Designing a nanobody against a DjlA N-terminal domain protein

The target is a co-chaperone DjlA N-terminal domain-containing protein from Myxococcia, and the sequence used here may be just one domain of it. The site is mostly helical and mixes hydrophobic side chains with charged ones.

Target sequence: MSFLNKLGKMFAADTELTPRVALGLACLSMIAADGIIEEEEIGVLASVHVLDGDTLNQAIRRFRQFGGVAGDCVAPVAEALNIEQQQTCLAILFDIAMADGRLAGDEKRLLEQYIDHFSVETAALETIGEVIALKNRPVFPR

The binder is a nanobody of 114 residues, starting from this sequence: DVQLQESGGGLVQAGGSLRLSCAASGSLSDFIVTGWWRQAPGKEREFVARILNSGSTKLADSVKGRFTISIDSAENTLALQMNRLKPEDTAVYYCFAFLLRMYWGQGTQVTVSS

Computed backbone of the complex, before any changes:
């Protein structure tokens, strides 16, 4: 390993998360929460306009730096986001978790950790739940 | 559907204590957030306290140091211990539970006389 590569690793490890990379990291943590990646979850992620390819690649690198441990992403994400960004992030995380109409135990526990670290009020949770429930109503027969 | 029922409200003198309980038709541990809100006459509903399955709590500034929120897993009940009650604590207290939507109890009246 060259000296420049070793030096780059040192500086990359100390780089603060940008809000866009933090959002990407949060999304990846939710997708990977139970070790099962579902196509519906990837579909929701594709609709998140601020996550361009470069941002997503940086988020993947950071997720790997946390050893792929979803719970270890929570505190760094919370520190990188202001309150408005936390609200939007949380809405996206719920939408990912709800993509297949189910909420797995590991995803539920991870959402609890995000709620604990975020400064999002319970009124915002009510709004998020209502909108996602309305969006996902099973009123279109196959 | 989830049903929540509060109990333990009543009339108490200022400086006194009350303990509210909330019983759920399903397991409280199935929810992400459980807690309490209150509504005083002529005012909007306000947050009081919430608790997570981890035991982590948050309380409104107006009740910090006086109120304690807890879950009794054996009894499947959510509790709010209210100490050093003040007349401004007079309100209808509602328990809530959140998973994919918010569920509310019917409320229990707490009246604190001066």
């Amino acid at each position: 390993m060259s000296f420049l590569n070793k030096l780059g690793k040192m500086f990359a490890a100390d780089t603060e998360l940008t809000p866009r990379v933090a959002l990407g990291l949060a999304c990846l943590s939710m997708i990977a929460a139970d070790g099962i990646i579902e196509e519906e979850e990837i579909g929701v992620l594709a609709s998140v306009h601020v996550l361009d390819g470069d941002t997503l690649n940086q988020a993947i690198r950071r997720f790997r730096q946390f050893g792929g441990v979803a719970g270890d992403c929570v505190a760094p994400v919370a520190e990188a986001l202001n309150i408005e960004q936390q609200q939007t992030c949380l809405a996206i995380l719920f939408d990912i978790a709800m993509a297949d109409g189910r909420l797995a135990g590991d995803e539920k526990r991870l959402l609890e950790q995000y709620i604990d670290h975020f400064s999002v009020e319970t009124a915002a949770l009510e709004t998020i739940g209502e909108v996602i429930a309305l969006k996902n109503r099973p009123v279109f027969p196959r | 559907d989830v049903q929540l029922q509060e109990s333990g409200g009543g009339l108490v003198q200022a400086g006194g204590s009350l303990r509210l309980s909330c019983a759920a038709s399903g397991s409280l541990s199935d929810f992400i957030v459980t807690g309490w809100w209150r509504q005083a006459p002529g005012k909007e509903r306000e947050f009081v306290a919430r608790i997570l399955n981890s035991g982590s709590t948050k309380l409104a500034d107006s009740v910090k140091g006086r109120f304690t929120i807890s879950i009794d897993s054996a009894e499947n009940t959510l509790a709010l211990q209210m100490n050093r009650l003040k007349p401004e604590d007079t309100a209808v207290y509602y328990c809530f539970a959140f998973l994919l939507r918010m569920y509310w109890g019917q409320g229990t009246q707490v009246t604190v006389s001066s």

Residues are numbered sequentially along each chain, not by an antibody scheme. All the structures and binding effects described here are computed, and none has been measured.

In the starting model, the binder's loops CDR1 and CDR3 cover a hydrophobic patch around target Phe94 and Leu103. CDR2 meets target Asp116, and the framework rests on target Thr122. Each trial makes one substitution in the best design so far, called the baseline.

Trial 1 changes serine 56 to tyrosine in CDR2. With this substitution in place, the target is predicted to be engaged far worse than by the baseline. Binder Ser56 forms a hydrogen bond with target Asp116, whereas the variant cannot be placed reliably on the target. Tyrosine also has a hydroxyl, but its ring probably holds that group too far out to make the same bond. Serine stays.

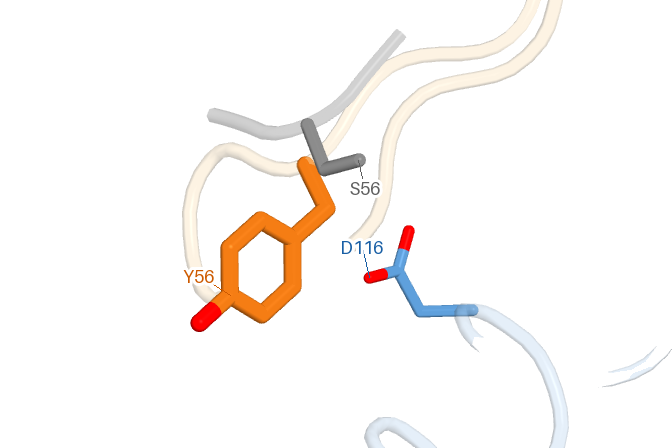
Serine 56 to tyrosine beside target Asp116, with the old side chain in gray, the new one in orange and the target in blue. These views use one predicted model apiece and draw its polar contacts as dashes; some don't hold up in repeat predictions, and the text doesn't count them.

Trial 2 changes phenylalanine 31 to tyrosine in CDR1. In terms of predicted binding, this is neither a clear gain nor a clear loss. Either ring only grazes target Lys108, so the added hydroxyl seems to have little to do. The salt bridge from binder Arg50 to target Asp116 disappears in this model, and the contacts do not explain why that costs so little. The baseline is unchanged.

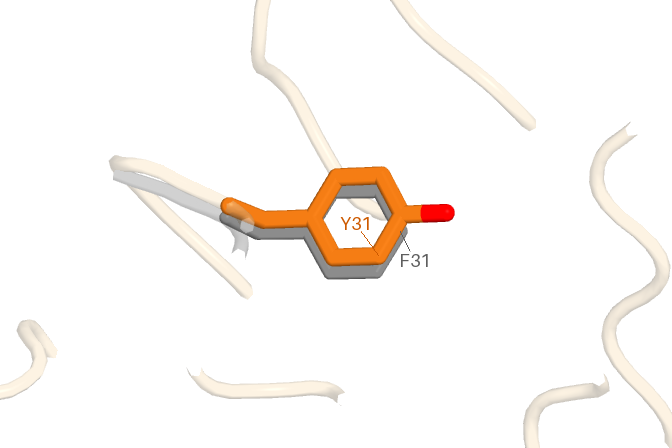
Phenylalanine 31 to tyrosine, with no target residue near enough to be drawn.

Trial 3 changes methionine 102 to isoleucine in CDR3. Should it be adopted, the target is expected to be held much more weakly. Binder Met102 lies against target Glu126, and with isoleucine no dependable arrangement of the complex emerges. Methionine is long and flexible, while isoleucine branches next to the backbone and may not fit the same space. Methionine is retained.

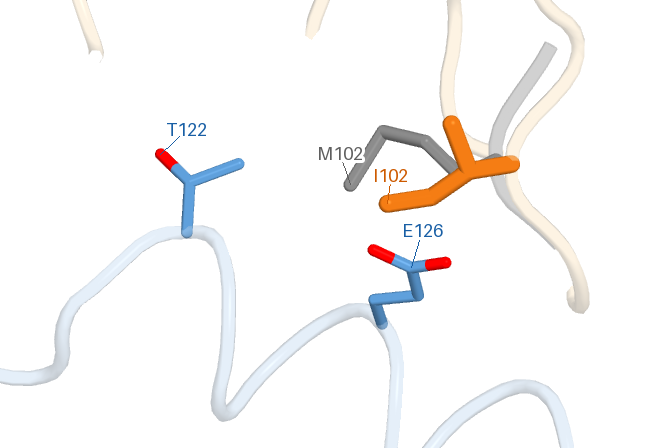
Methionine 102 to isoleucine, with target Thr122 and Glu126.

Trial 4 returns to CDR1. For aspartate 30 to tyrosine, predicted binding is higher. Both residues make a backbone hydrogen bond with target Lys108, so that contact does not explain the gain. One possibility is that shedding a negative charge helps at a site that includes the acidic target residues Glu112 and Asp116. Tyr30 joins the baseline.

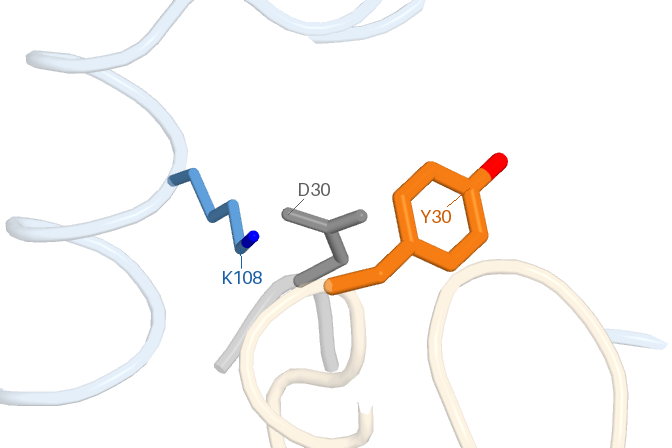
Aspartate 30 to tyrosine, with target Lys108.

Trial 5 changes valine 33 to methionine in CDR1. With methionine in place, the modelled binder engages the target less well than the baseline does. Binder Val33 sits against target Ile115, while the longer methionine reaches target Thr122 and Leu125 instead. Binder Leu99 picks up contact with target Leu103, but binder Trp37 loses target Ala123. The new packing apparently fails to repay what is given up, and valine stays.

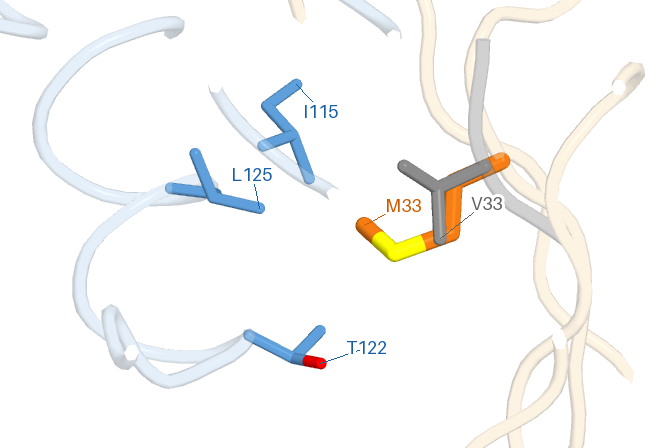
Valine 33 to methionine, with target Ile115, Thr122 and Leu125.

Trial 6 repeats phenylalanine 31 to tyrosine, now next to binder Tyr30. In terms of computed binding, it is about level with the baseline. Both rings again merely brush target Lys108, which suggests a position at the edge of the interface. Phenylalanine is kept.

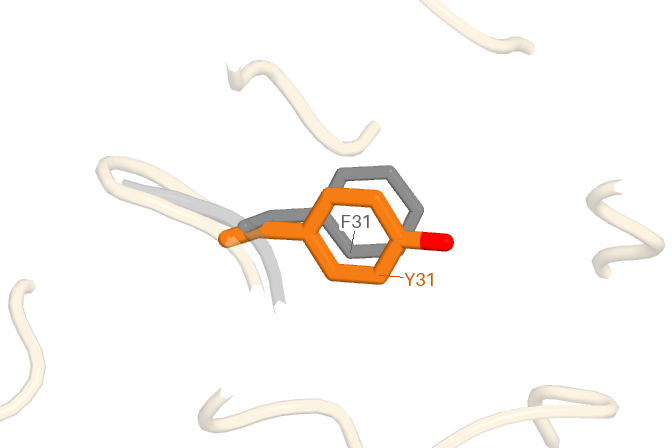
Phenylalanine 31 to tyrosine, again with no target residue close enough to show.

Trial 7 changes arginine 101 to proline in CDR3. Should proline be adopted, the target is predicted to be held more tightly. Binder Arg101 has no stable partner on the target, and proline only skims target Gly129. Its neighbours gain more: binder Leu99 now meets target Leu103, and binder Leu100 adds target Gly129 and Ile132. Proline restricts the backbone, so it may hold the loop in a shape that presents these leucines well. Pro101 is carried forward with Tyr30.

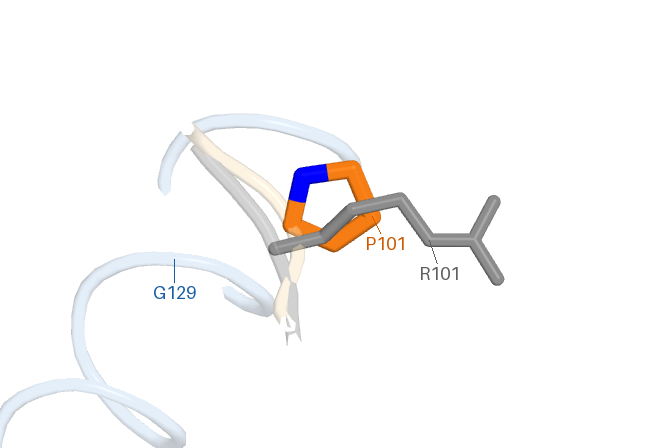
Arginine 101 to proline, with target Gly129.

Trial 8 moves to the adjacent CDR3 position. For leucine 100 to lysine, computed binding is much lower. Binder Leu100 nestles among target Phe94, Met98, Ile128, Gly129 and Ile132, while the lysine variant yields no trustworthy model of the complex. The likely reason is the cost of taking a charge out of water and pressing it onto a nonpolar surface. The baseline stands.

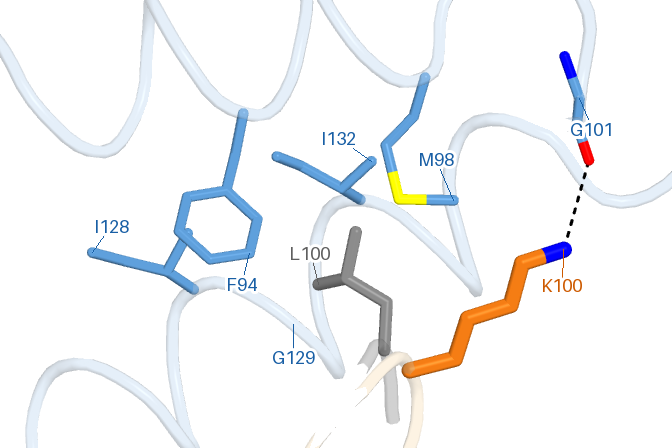
Leucine 100 to lysine, with target Phe94, Met98, Gly101, Ile128, Gly129 and Ile132.

Trial 9 changes isoleucine 32 to tyrosine in CDR1. With tyrosine in place, predicted engagement of the target is worse. Binder Ile32 fits against target Phe94, Leu103, Lys108, Leu111 and Glu112. Tyrosine reaches target Ile115 but gives up Leu103 and Glu112. Binder Tyr30 also loses its backbone hydrogen bond with target Lys108, and binder Leu99 leaves target Leu103 and Lys108. The ring seems to suit this hollow poorly and to disturb its neighbours. Isoleucine stays.

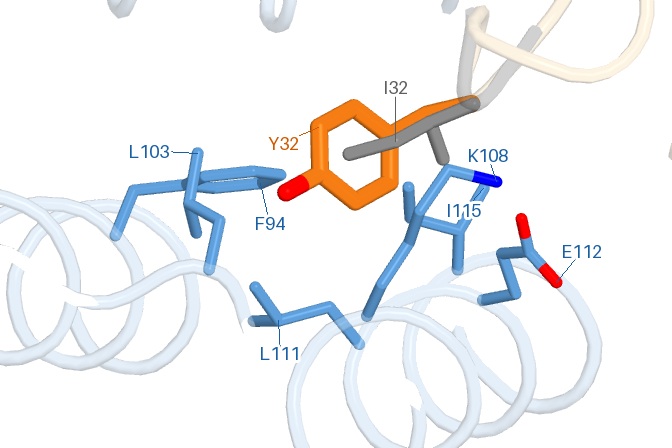
Isoleucine 32 to tyrosine, with target Phe94, Leu103, Lys108, Leu111, Glu112 and Ile115.

Trial 10 changes tyrosine 30 to alanine in CDR1. In terms of predicted binding, this makes little difference. The backbone hydrogen bond with target Lys108 fades to a light touch, binder Ile32 loses target Leu111, and binder Leu99 loses target Lys108. Since alanine does about as well without a ring, the gain in trial 4 may owe more to removing aspartate than to adding tyrosine. The baseline keeps Tyr30.

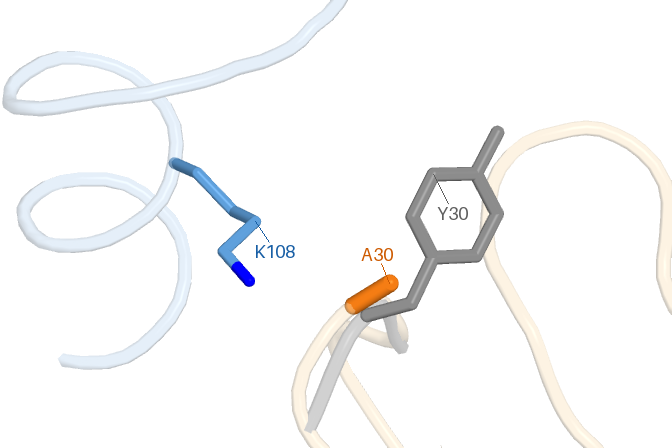
Tyrosine 30 to alanine, with target Lys108.

Trial 11 changes leucine 52 to aspartate in CDR2. Should it be adopted, the expected hold on the target is far weaker. Binder Leu52 rests against target Glu112 and Asp116, and the variant finds no convincing placement. A neutral leucine can lie along the carbon portions of acidic side chains, whereas aspartate probably repels both. Leucine is retained.

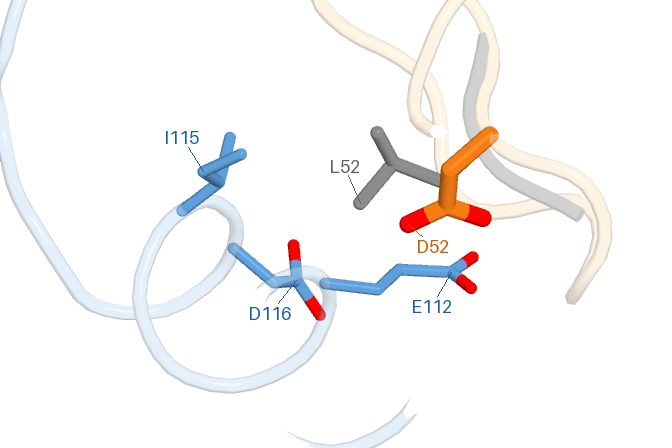
Leucine 52 to aspartate, with the variant laid onto the earlier design's pose beside target Glu112, Ile115 and Asp116.

Trial 12 also concerns CDR2. For arginine 50 to tyrosine, modelled binding is much lower. Binder Arg50 forms a salt bridge with target Asp116, while tyrosine leans on target Thr122 instead. Ring packing appears to be a poor exchange for a positive charge facing this acidic stretch of helix. Arginine stays.

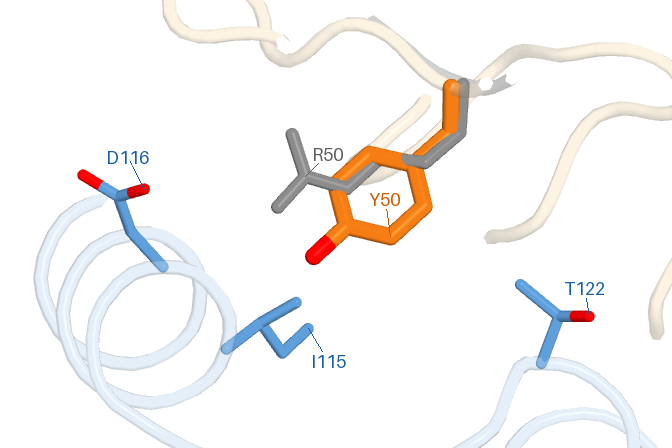
Arginine 50 to tyrosine, with target Ile115, Asp116 and Thr122.

Trial 13 changes leucine 100 to isoleucine in CDR3. With isoleucine in place, the target is predicted to be engaged better than by the baseline. The side chain keeps target Phe94, Met98, Gly129 and Ile132, and trades target Ile128 for Ala133. These two hydrophobic residues differ only in where they branch, so the gain probably comes from a closer match in shape. Ile100 joins Tyr30 and Pro101 in the baseline.

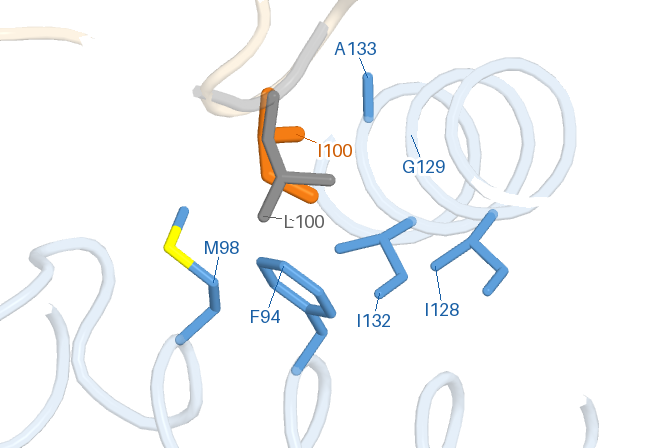
Leucine 100 to isoleucine, with target Phe94, Met98, Ile128, Gly129, Ile132 and Ala133.

Trial 14 changes arginine 50 to threonine in CDR2. In terms of predicted binding, this is a step backward. The salt bridge with target Asp116 goes, and the short threonine scarcely reaches target Thr122. Hydrogen bonds appear from binder Trp37 to target Thr122, and from binder Lys58 to the backbone of target Ile115 and Phe118. They may soften the loss, but they do not seem to replace the charge pair. Arginine is kept.

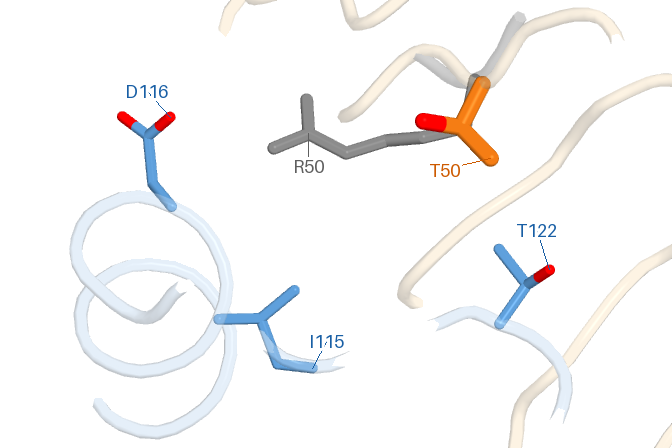
Arginine 50 to threonine, with target Ile115, Asp116 and Thr122.

Trial 15 changes isoleucine 32 to tryptophan in CDR1. Should tryptophan be adopted, the target is expected to be held more weakly. It keeps all of isoleucine's partners, adds target Ile115 and forms a hydrogen bond with the backbone of target Lys108, so the contacts alone do not explain the loss. Taken with the tyrosine result, this suggests that a large ring fits here only with strain. Isoleucine stays.

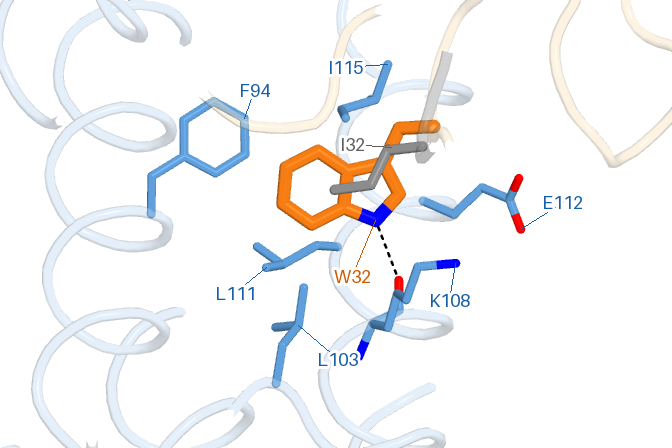
Isoleucine 32 to tryptophan, with target Phe94, Leu103, Lys108, Leu111, Glu112 and Ile115.

Trial 16 returns to CDR3. For isoleucine 100 to tyrosine, predicted binding is far lower. Tyrosine still touches target Met98, Gly129, Ile132 and Ala133, but loses target Phe94, which both leucine and isoleucine reach. A long, flat side chain with a polar tip probably cannot settle onto this surface as a compact aliphatic one does. Ile100 is retained.

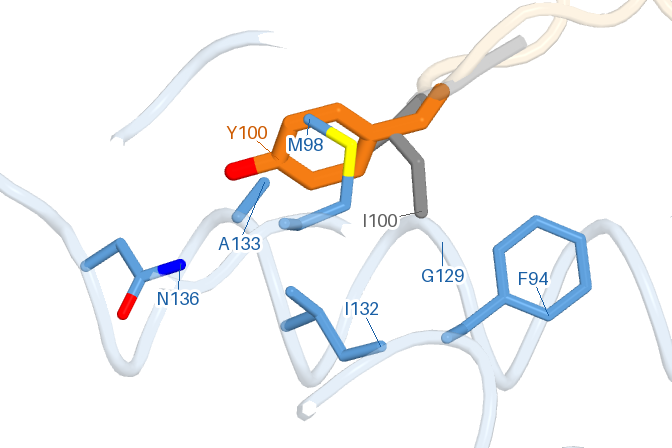
Isoleucine 100 to tyrosine, with target Phe94, Met98, Gly129, Ile132, Ala133 and Asn136.

The best design overall combines aspartate 30 to tyrosine, arginine 101 to proline and leucine 100 to isoleucine. It is predicted to bind far better than the starting nanobody, and its interface is modelled with confidence.

Final sequence: DVQLQESGGGLVQAGGSLRLSCAASGSLSYFIVTGWWRQAPGKEREFVARILNSGSTKLADSVKGRFTISIDSAENTLALQMNRLKPEDTAVYYCFAFLIPMYWGQGTQVTVSS

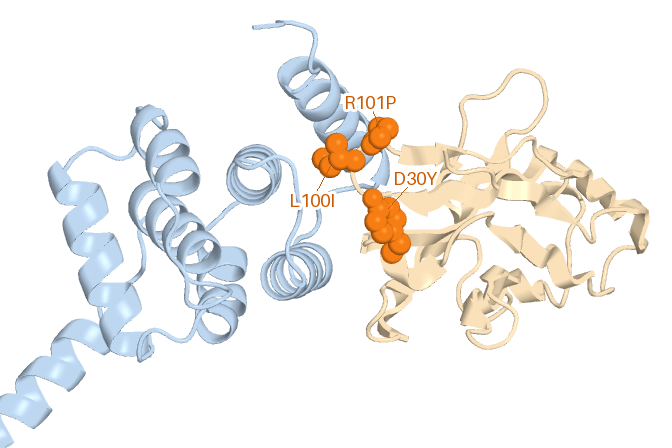
The whole final complex, with the target in pale blue, the binder in pale orange and the side chains that differ from the start as orange spheres.

Against this target, the predictions favor compact, branched hydrophobic side chains at binder positions 32 and 100, both of which touch target Phe94. Isoleucine is the best residue tried at each. Binder Phe98 and Leu99 extend this packing, while framework Trp37 and Phe47 cover target Thr122, and framework Arg45 and Trp104 pair with target Glu126, though no trial tests these supporting residues.

Facing target Asp116, the predictions favor a positive Arg50, a neutral Leu52 and a small, hydrogen-bonding Ser56 on the binder. They also favor the binder's short Val33 against target Ile115, its flexible Met102 along target Leu125 and Glu126, and its Pro101, which probably shapes CDR3. Binder positions 30 and 31 are more forgiving, with tyrosine or alanine serving at the first and phenylalanine or tyrosine at the second.

The binder changes to avoid, by the same predictions, are large rings at 32 or 56, lysine or tyrosine at 100, aspartate at 30 or 52, methionine at 33, isoleucine at 102, and the loss of the positive charge at 50.